Researcher: The target is a bacterial DUF6935 domain-containing protein: MDTTPRTETFTFNALPKNLAEMKALPEASLNTPHKTAALCVAALCNINNDLNATWEMLEYLNGPTQWSQSQKELVNRRLLKSKDNKSYITYAFFDGATPANSYTPTMPYTIKVTSDKNSFSEDGGYKWAKVYLHSGGADSPAPITMRYKESTGRWFVTNVMIALTDIRTPADKDPWK

The starting antibody Fv, numbered sequentially along each chain, is: VH: QVQLQQSGPGLVKPSGTLSLTCAVSGASITDSDFLSWVRQSPGRGLEWIGGINIFGFTNYSPSLKSRVTMSVDQPKNQFSLHLTSVTAADTAVYYCARRRQGSAYWGQGTLVTVSS VL: DIQLTQSPSSLSVSVGDRVTITCRASQAIEKYLAWYQQKPGKAPKLLLYAASNLASGVPSRFSGSGSGTDFTLTISSLQPEDFATYYCQHLFMYHFFGGGTKVEIK

Folding the sequences together gives this model.
Amino acid sequence: MDTTPRTETFTFNALPKNLAEMKALPEASLNTPHKTAALCVAALCNINNDLNATWEMLEYLNGPTQWSQSQKELVNRRLLKSKDNKSYITYAFFDGATPANSYTPTMPYTIKVTSDKNSFSEDGGYKWAKVYLHSGGADSPAPITMRYKESTGRWFVTNVMIALTDIRTPADKDPWK
Amino acid sequence: QVQLQQSGPGLVKPSGTLSLTCAVSGASITDSDFLSWVRQSPGRGLEWIGGINIFGFTNYSPSLKSRVTMSVDQPKNQFSLHLTSVTAADTAVYYCARRRQGSAYWGQGTLVTVSS
Amino acid sequence: DIQLTQSPSSLSVSVGDRVTITCRASQAIEKYLAWYQQKPGKAPKLLLYAASNLASGVPSRFSGSGSGTDFTLTISSLQPEDFATYYCQHLFMYHFFGGGTKVEIK
Repeated sequence: MDTTPRTETFTFNALPKNLAEMKALPEASLNTPHKTAALCVAALCNINNDLNATWEMLEYLNGPTQWSQSQKELVNRRLLKSKDNKSYITYAFFDGATPANSYTPTMPYTIKVTSDKNSFSEDGGYKWAKVYLHSGGADSPAPITMRYKESTGRWFVTNVMIALTDIRTPADKDPWK
Repeated sequence: QVQLQQSGPGLVKPSGTLSLTCAVSGASITDSDFLSWVRQSPGRGLEWIGGINIFGFTNYSPSLKSRVTMSVDQPKNQFSLHLTSVTAADTAVYYCARRRQGSAYWGQGTLVTVSS
Repeated sequence: DIQLTQSPSSLSVSVGDRVTITCRASQAIEKYLAWYQQKPGKAPKLLLYAASNLASGVPSRFSGSGSGTDFTLTISSLQPEDFATYYCQHLFMYHFFGGGTKVEIK
């Protein structure tokens, strides 16, 4: 387990549309919390294309626990077109995505995930990580919390904070810009 | 216009709990808000205590984390700070703040004195 | 934890002077830095966010630059209402403030 402060950079020519495509990616090893965070962003980008496939990917990233109904409802309410329609949040974490270009990333999809000396901790007999996502639409990086499974060497996401991040409204949704 | 109005006792006994409430008027607290508390000891600089959003996710200063609790009451359009086990070192002007991307609104400040 | 060091701690200047205040982070914080102005007895006022973006209603004589560890706040031509204390704040993981810079009349 490498706790060195660092930024890991992930590049995707295409984002996974289902769990089979996700598992084909090298990041699906989940052996750093940075990989798990990057795949959470990638999975959420699919939510309006295929809701069930998206949640299958998110269950893989949650590991031995299950997402609660209230967590699922929060994410779906915020991101679905038929609800609050804020799925631009999920694209906002890729390089080149800004409010001015309606969060259109520079291709290929590139995402950076940062840990620092305080990112890794132990509590209650378990190992935890808090890593950070960056956005051209945010004044601060977005945290995401992971829990380590010793038997597999894998990191799993513990909350829905990515979907709940405050991201500046894109220009094409602002009728006064 | 948007205003943040603070309330709560200005005097707290040592080992007691400091409790402050910030009421927002002129706008609703939304999912775009980071609701934070900052304090300033007399004649000193600003110290960030922590913040919370309407989903209940918190970020507390590591030096205060064990003593601090924050909450949001969205129906009342209010958010609150509780700081336990206070000492004279906690005497300060306490500010609430409503931070959004690109903007910030501040309460008027409340001097809280910790004294027997 | 990421510490911010502001310099100078104070300066004496005249109306019309160009004022430069620096803020140095102990670790890289990209552009996650804000600047605030505070007058005595008042709450702070946001001047700049994300290092260089001017907050709504802030005069264009205020500007910010930097990324990573070294940041500056510049007042191109100081006005009488600009005598105040200025704080930087990083928003990386925790939201710590710098120690402040008091700008006083000469």

Modeller: All structures and binding effects here are computed predictions, with no experimental measurements behind them.

Researcher: What does VL M93I do?

Modeller: It scores above the starting design and becomes the template. In CDR-L3, isoleucine rests against target D116 and Y132, just as methionine does. With the partners unchanged, I infer that a stiffer, branched side chain suits this spot better than a flexible one.

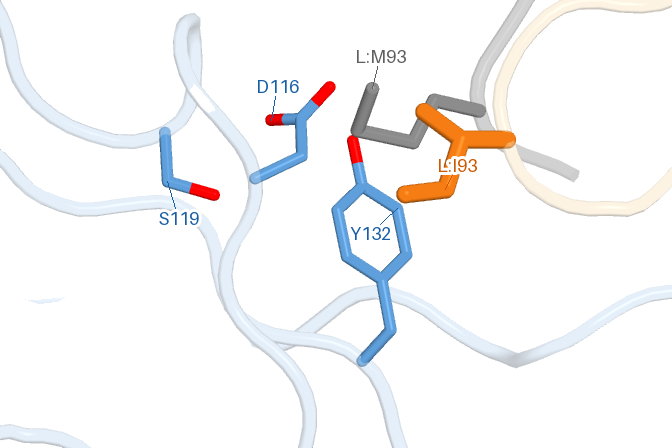
VL M93I beside target D116, S119 and Y132, with the old side chain gray, the new one orange and target residues blue. The close-ups each come from a single predicted structure, whose polar contacts are dashed; some don't hold up in repeat predictions, and the text doesn't count them.

Researcher: And VH F57S + VL Y49P + VL L91P + VL Y94L?

Modeller: That mutant scores far below the template. Serine at VH 57 gives up phenylalanine's contacts with target N159 and M161, and leucine at VL 94 cannot make tyrosine's hydrogen bond to target N118. Framework VL P49 loses target R168, while VL P91 only grazes the D139–S140 loop. Prolines may also strain the backbone, but the blame cannot be assigned to one mutation.

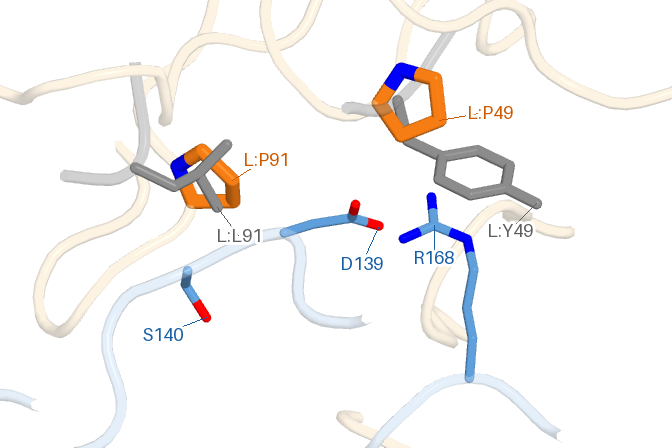
VL Y49P + VL L91P with target D139, S140 and R168.

Researcher: How does VL I29V fare?

Modeller: It scores level with the template and is not kept. Neither side chain at this CDR-L1 position holds a contact with the target, so trimming one carbon probably matters little.

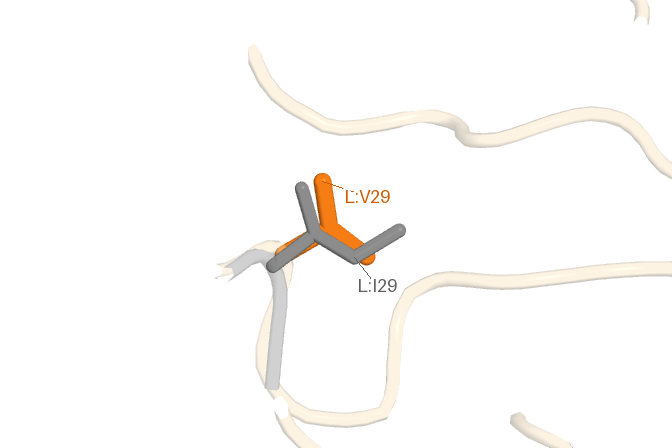
VL I29V, with no target residue close enough to draw.

Researcher: What about VH D31N + VH F57I + VL Y32W + VL L91M?

Modeller: It scores far below the template, and its placement on the target is too uncertain to read new contacts. In the template, VH D31 forms a salt bridge with target R78, VH F57 meets N159 and M161, and VL L91 meets S140. VL Y32 hydrogen-bonds to target H134 and the S135 backbone while lying against D139 through P141. Tryptophan is bulkier and lacks that hydroxyl, which could matter, though all four sites change together.

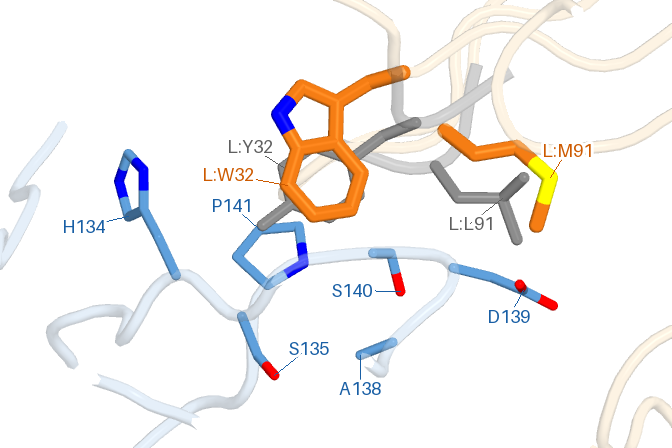
VL Y32W + VL L91M with target H134, S135 and A138 through P141.

Researcher: What happens with VH N53Y?

Modeller: This one scores above the template and replaces it. Asparagine at this CDR-H2 position has no stable partner, whereas tyrosine reaches target I162 and hydrogen-bonds to D166. A ring with a polar tip plausibly suits a hydrophobic helix residue near an acidic loop. Nearby, VH S32 and F55 pick up target T165, and VH F57 trades M161 for K130.

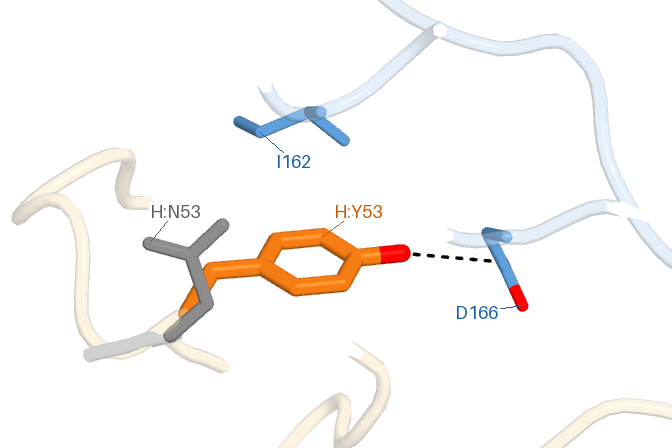
VH N53Y with target I162 and D166.

Researcher: And VH F34Y + VH Y53N + VL E30D + VL I93M?

Modeller: The result scores far below the template. VH N53 loses target I162 and D166, while VL M93 keeps D116 and Y132 and adds T114. VH 34 has no lasting contact either way, and shortening VL 30 removes a faint touch on target H134. Undoing both earlier gains is the likely cause, though the other mutations may contribute.

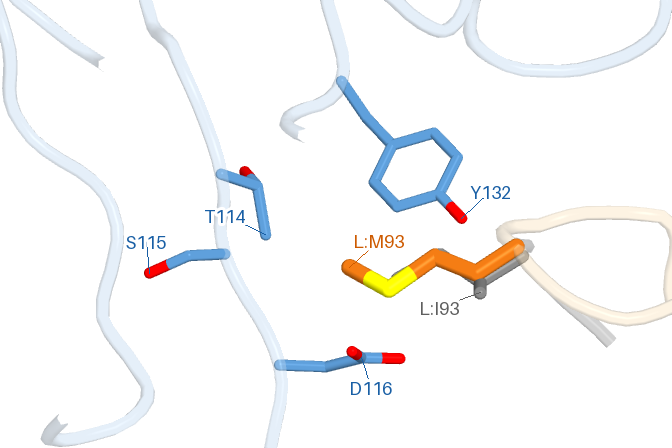
VL I93M with target T114, S115, D116 and Y132.

Researcher: Does VL I29V behave differently now that VH Y53 is present?

Modeller: Again it scores about even, and the template stands. Valine, like isoleucine, stays off the target. VL L91 loses contact with target D139 at no evident cost.

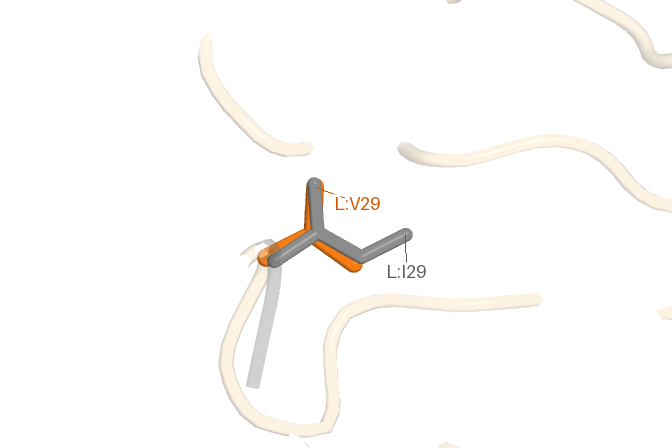
VL I29V, without any target residue near enough to show.

Researcher: What does VH D33N give?

Modeller: It scores on a par with the template, so it is set aside. Neither the acid nor the amide engages the target from this CDR-H1 position. VH D31 loses its salt bridge to target R78 and its hold on T165, which suggests those contacts are dispensable.

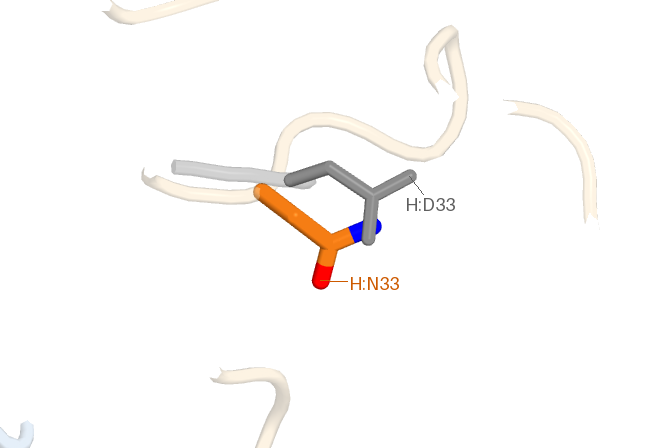
VH D33N, with no target residue within drawing range.

Researcher: How about VH R100K?

Modeller: It scores about the same as the template and is not adopted. In CDR-H3, arginine only brushes target D139, and lysine brushes D139 and D166. Both offer a positive charge near acidic residues without gripping them, which may explain the tie.

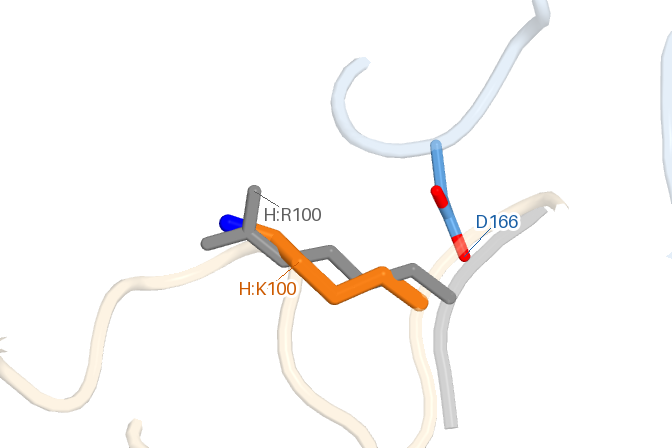
VH R100K with target D166.

Researcher: And VL I93L?

Modeller: Leucine scores below the template's isoleucine. Both contact target D116 and Y132, and the loss of target T165 by VH F55 is no clear explanation. Since isoleucine also beats methionine, branching next to the backbone may give a better fit or a steadier loop.

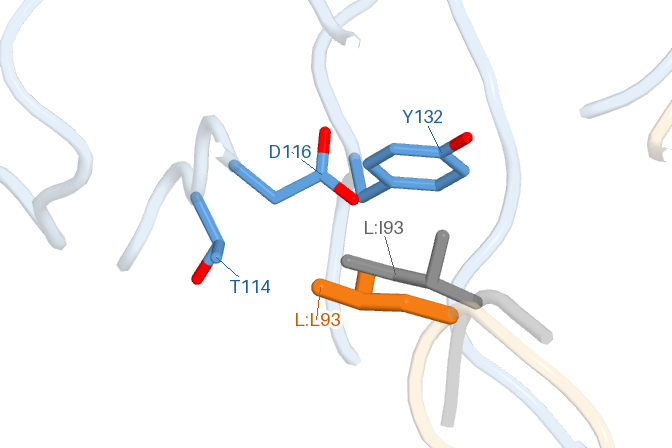
VL I93L with target T114, D116 and Y132.

Researcher: What comes of VH D31N + VH G102R + VL A50V + VL Y94D?

Modeller: Together they score below the template. VH N31 turns the salt bridge with target R78 into a hydrogen bond, and VL 50 remains a marginal contact. VH R102 loses glycine's backbone hydrogen bond to target D139 and sits near the like-charged R168. VL D94 loses tyrosine's hydrogen bonds to target D116 and N118. These last two changes look the most harmful, but neither is isolated.

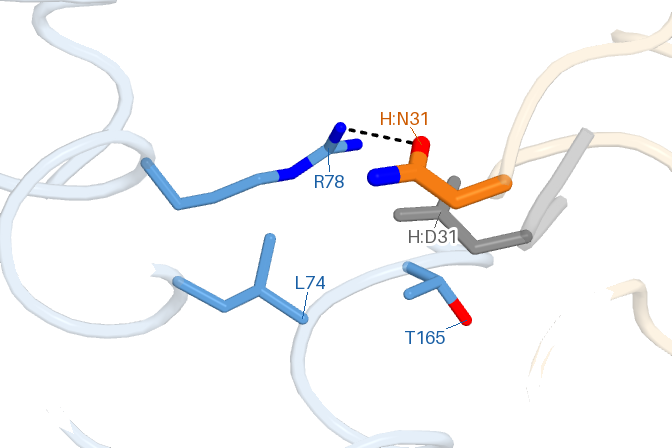
VH D31N with target L74, R78 and T165.

Researcher: And VH D31G + VH Y53D + VL L91T + VL H95R?

Modeller: This mutant scores level with the template, which stays. VH G31 lets go of target R78 and T165, and VH D53 of I162 and D166. In CDR-L3, VL T91 replaces leucine's packing with a hydrogen bond to the target D139 backbone, and VL R95 bonds to S140, which histidine hardly reaches. VH N59 also gains bonds to target K130 and Y132. The new polar contacts may offset the losses.

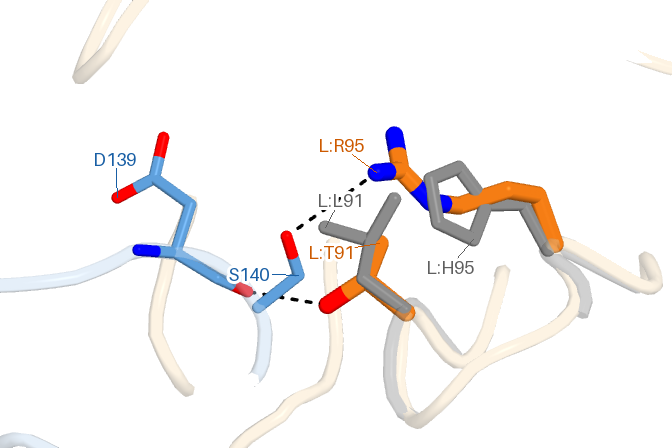
VL L91T + VL H95R with target D139 and S140.

Researcher: What about VH T30S + VH D33N + VH I54P + VH F57L?

Modeller: The combination scores above the template and takes its place. VH 30 stays off the target. Two other positions gain partners: VH N33 hydrogen-bonds to the target T165 backbone and touches D166, and VH P54 rests on I162. VH L57 keeps phenylalanine's partners, target K130, P143, T145 and I162. VH Y53 gains target P143, while VH D31 loses R78 and T165. Since VH D33N alone changes little, its new contacts probably depend on the accompanying mutations.

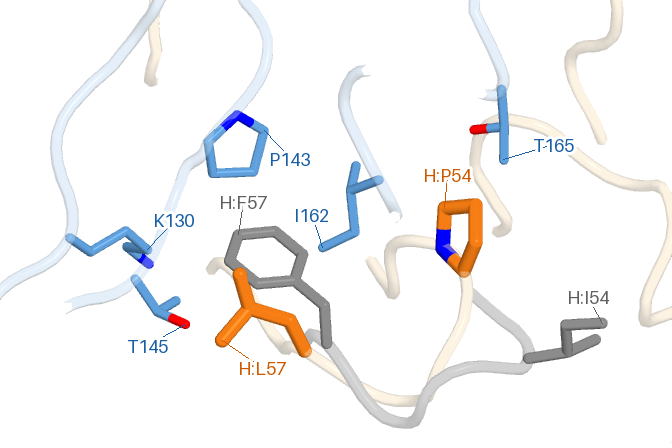
VH F57L + VH I54P with target K130, P143, T145, I162 and T165.

Researcher: How does VH L57W do?

Modeller: Tryptophan scores below the template. It keeps target P143 and I162 but loses K130 and T145. VH T58 also loses its backbone hydrogen bond to target K130, and VH F55 leaves L74. The double ring may be too large for the loop to settle against these strands.

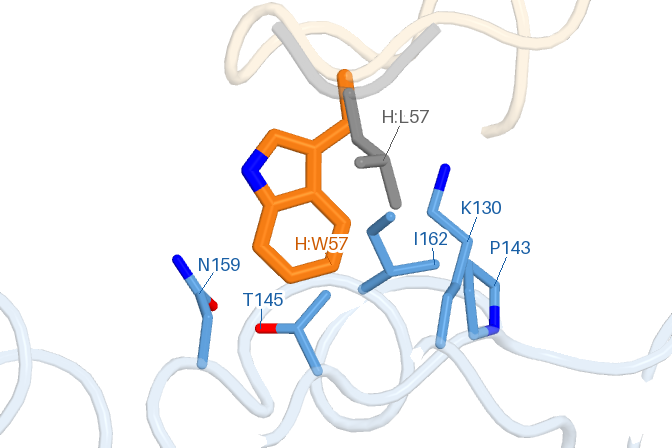
VH L57W with target K130, P143, T145, N159 and I162.

Researcher: And VH L57F?

Modeller: Restoring phenylalanine scores below the template too, so leucine itself helps in this setting. The partners at VH 57 are unchanged, but VH F55 again loses target L74, and VL L91 loses a backbone bond to S140. Although VH N33 gains a bond to target D166, both aromatics seem to seat CDR-H2 less well than leucine.

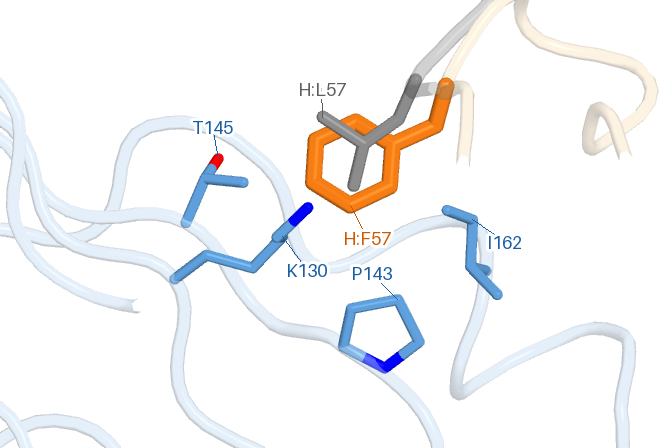
VH L57F with target K130, P143, T145 and I162.

Researcher: Which design is best overall?

Modeller: The one carrying VH T30S + D33N + N53Y + I54P + F57L and VL M93I. It scores far above the start, with a confidently predicted interface: VH: QVQLQQSGPGLVKPSGTLSLTCAVSGASISDSNFLSWVRQSPGRGLEWIGGIYPFGLTNYSPSLKSRVTMSVDQPKNQFSLHLTSVTAADTAVYYCARRRQGSAYWGQGTLVTVSS VL: DIQLTQSPSSLSVSVGDRVTITCRASQAIEKYLAWYQQKPGKAPKLLLYAASNLASGVPSRFSGSGSGTDFTLTISSLQPEDFATYYCQHLFIYHFFGGGTKVEIK

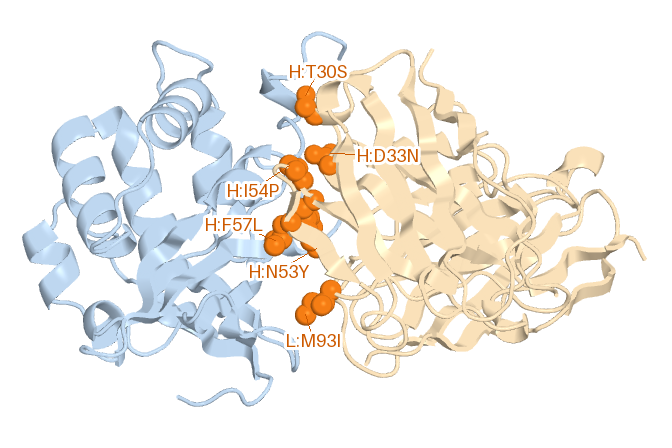
The whole final complex, with the target pale blue, the binder pale orange and side chains that differ from the start as orange spheres.

Researcher: What does this target want from a binder?

Modeller: The predictions favor a hydrophobic CDR-H2, with VH Y53, P54, F55 and L57 gathered around target I162 and extending to L74, M161 and the strand residues K130, P143 and T145. Tyrosine beats asparagine at VH 53, and leucine beats the larger aromatics at VH 57. Against target D116 and Y132, they favor isoleucine at VL 93 over methionine or leucine.

Polar contacts carry much of the rest. Target D139 takes a salt bridge from VH R99 and a backbone bond from VH G102, and the T165 backbone bonds to VH N33. Tyrosines suit VL 32, at target H134 and S135, and VL 94, at D116 and N118. VL L91 lies against target D139 and S140.

The predictions argue for caution with prolines at VL 49 and 91, tryptophan at VL 32, arginine at VH 102 and removal of VL Y94, though that evidence comes only from combined mutations. Conservative swaps at VL 29 and VH 100 offer little, and the salt bridge to target R78 appears optional.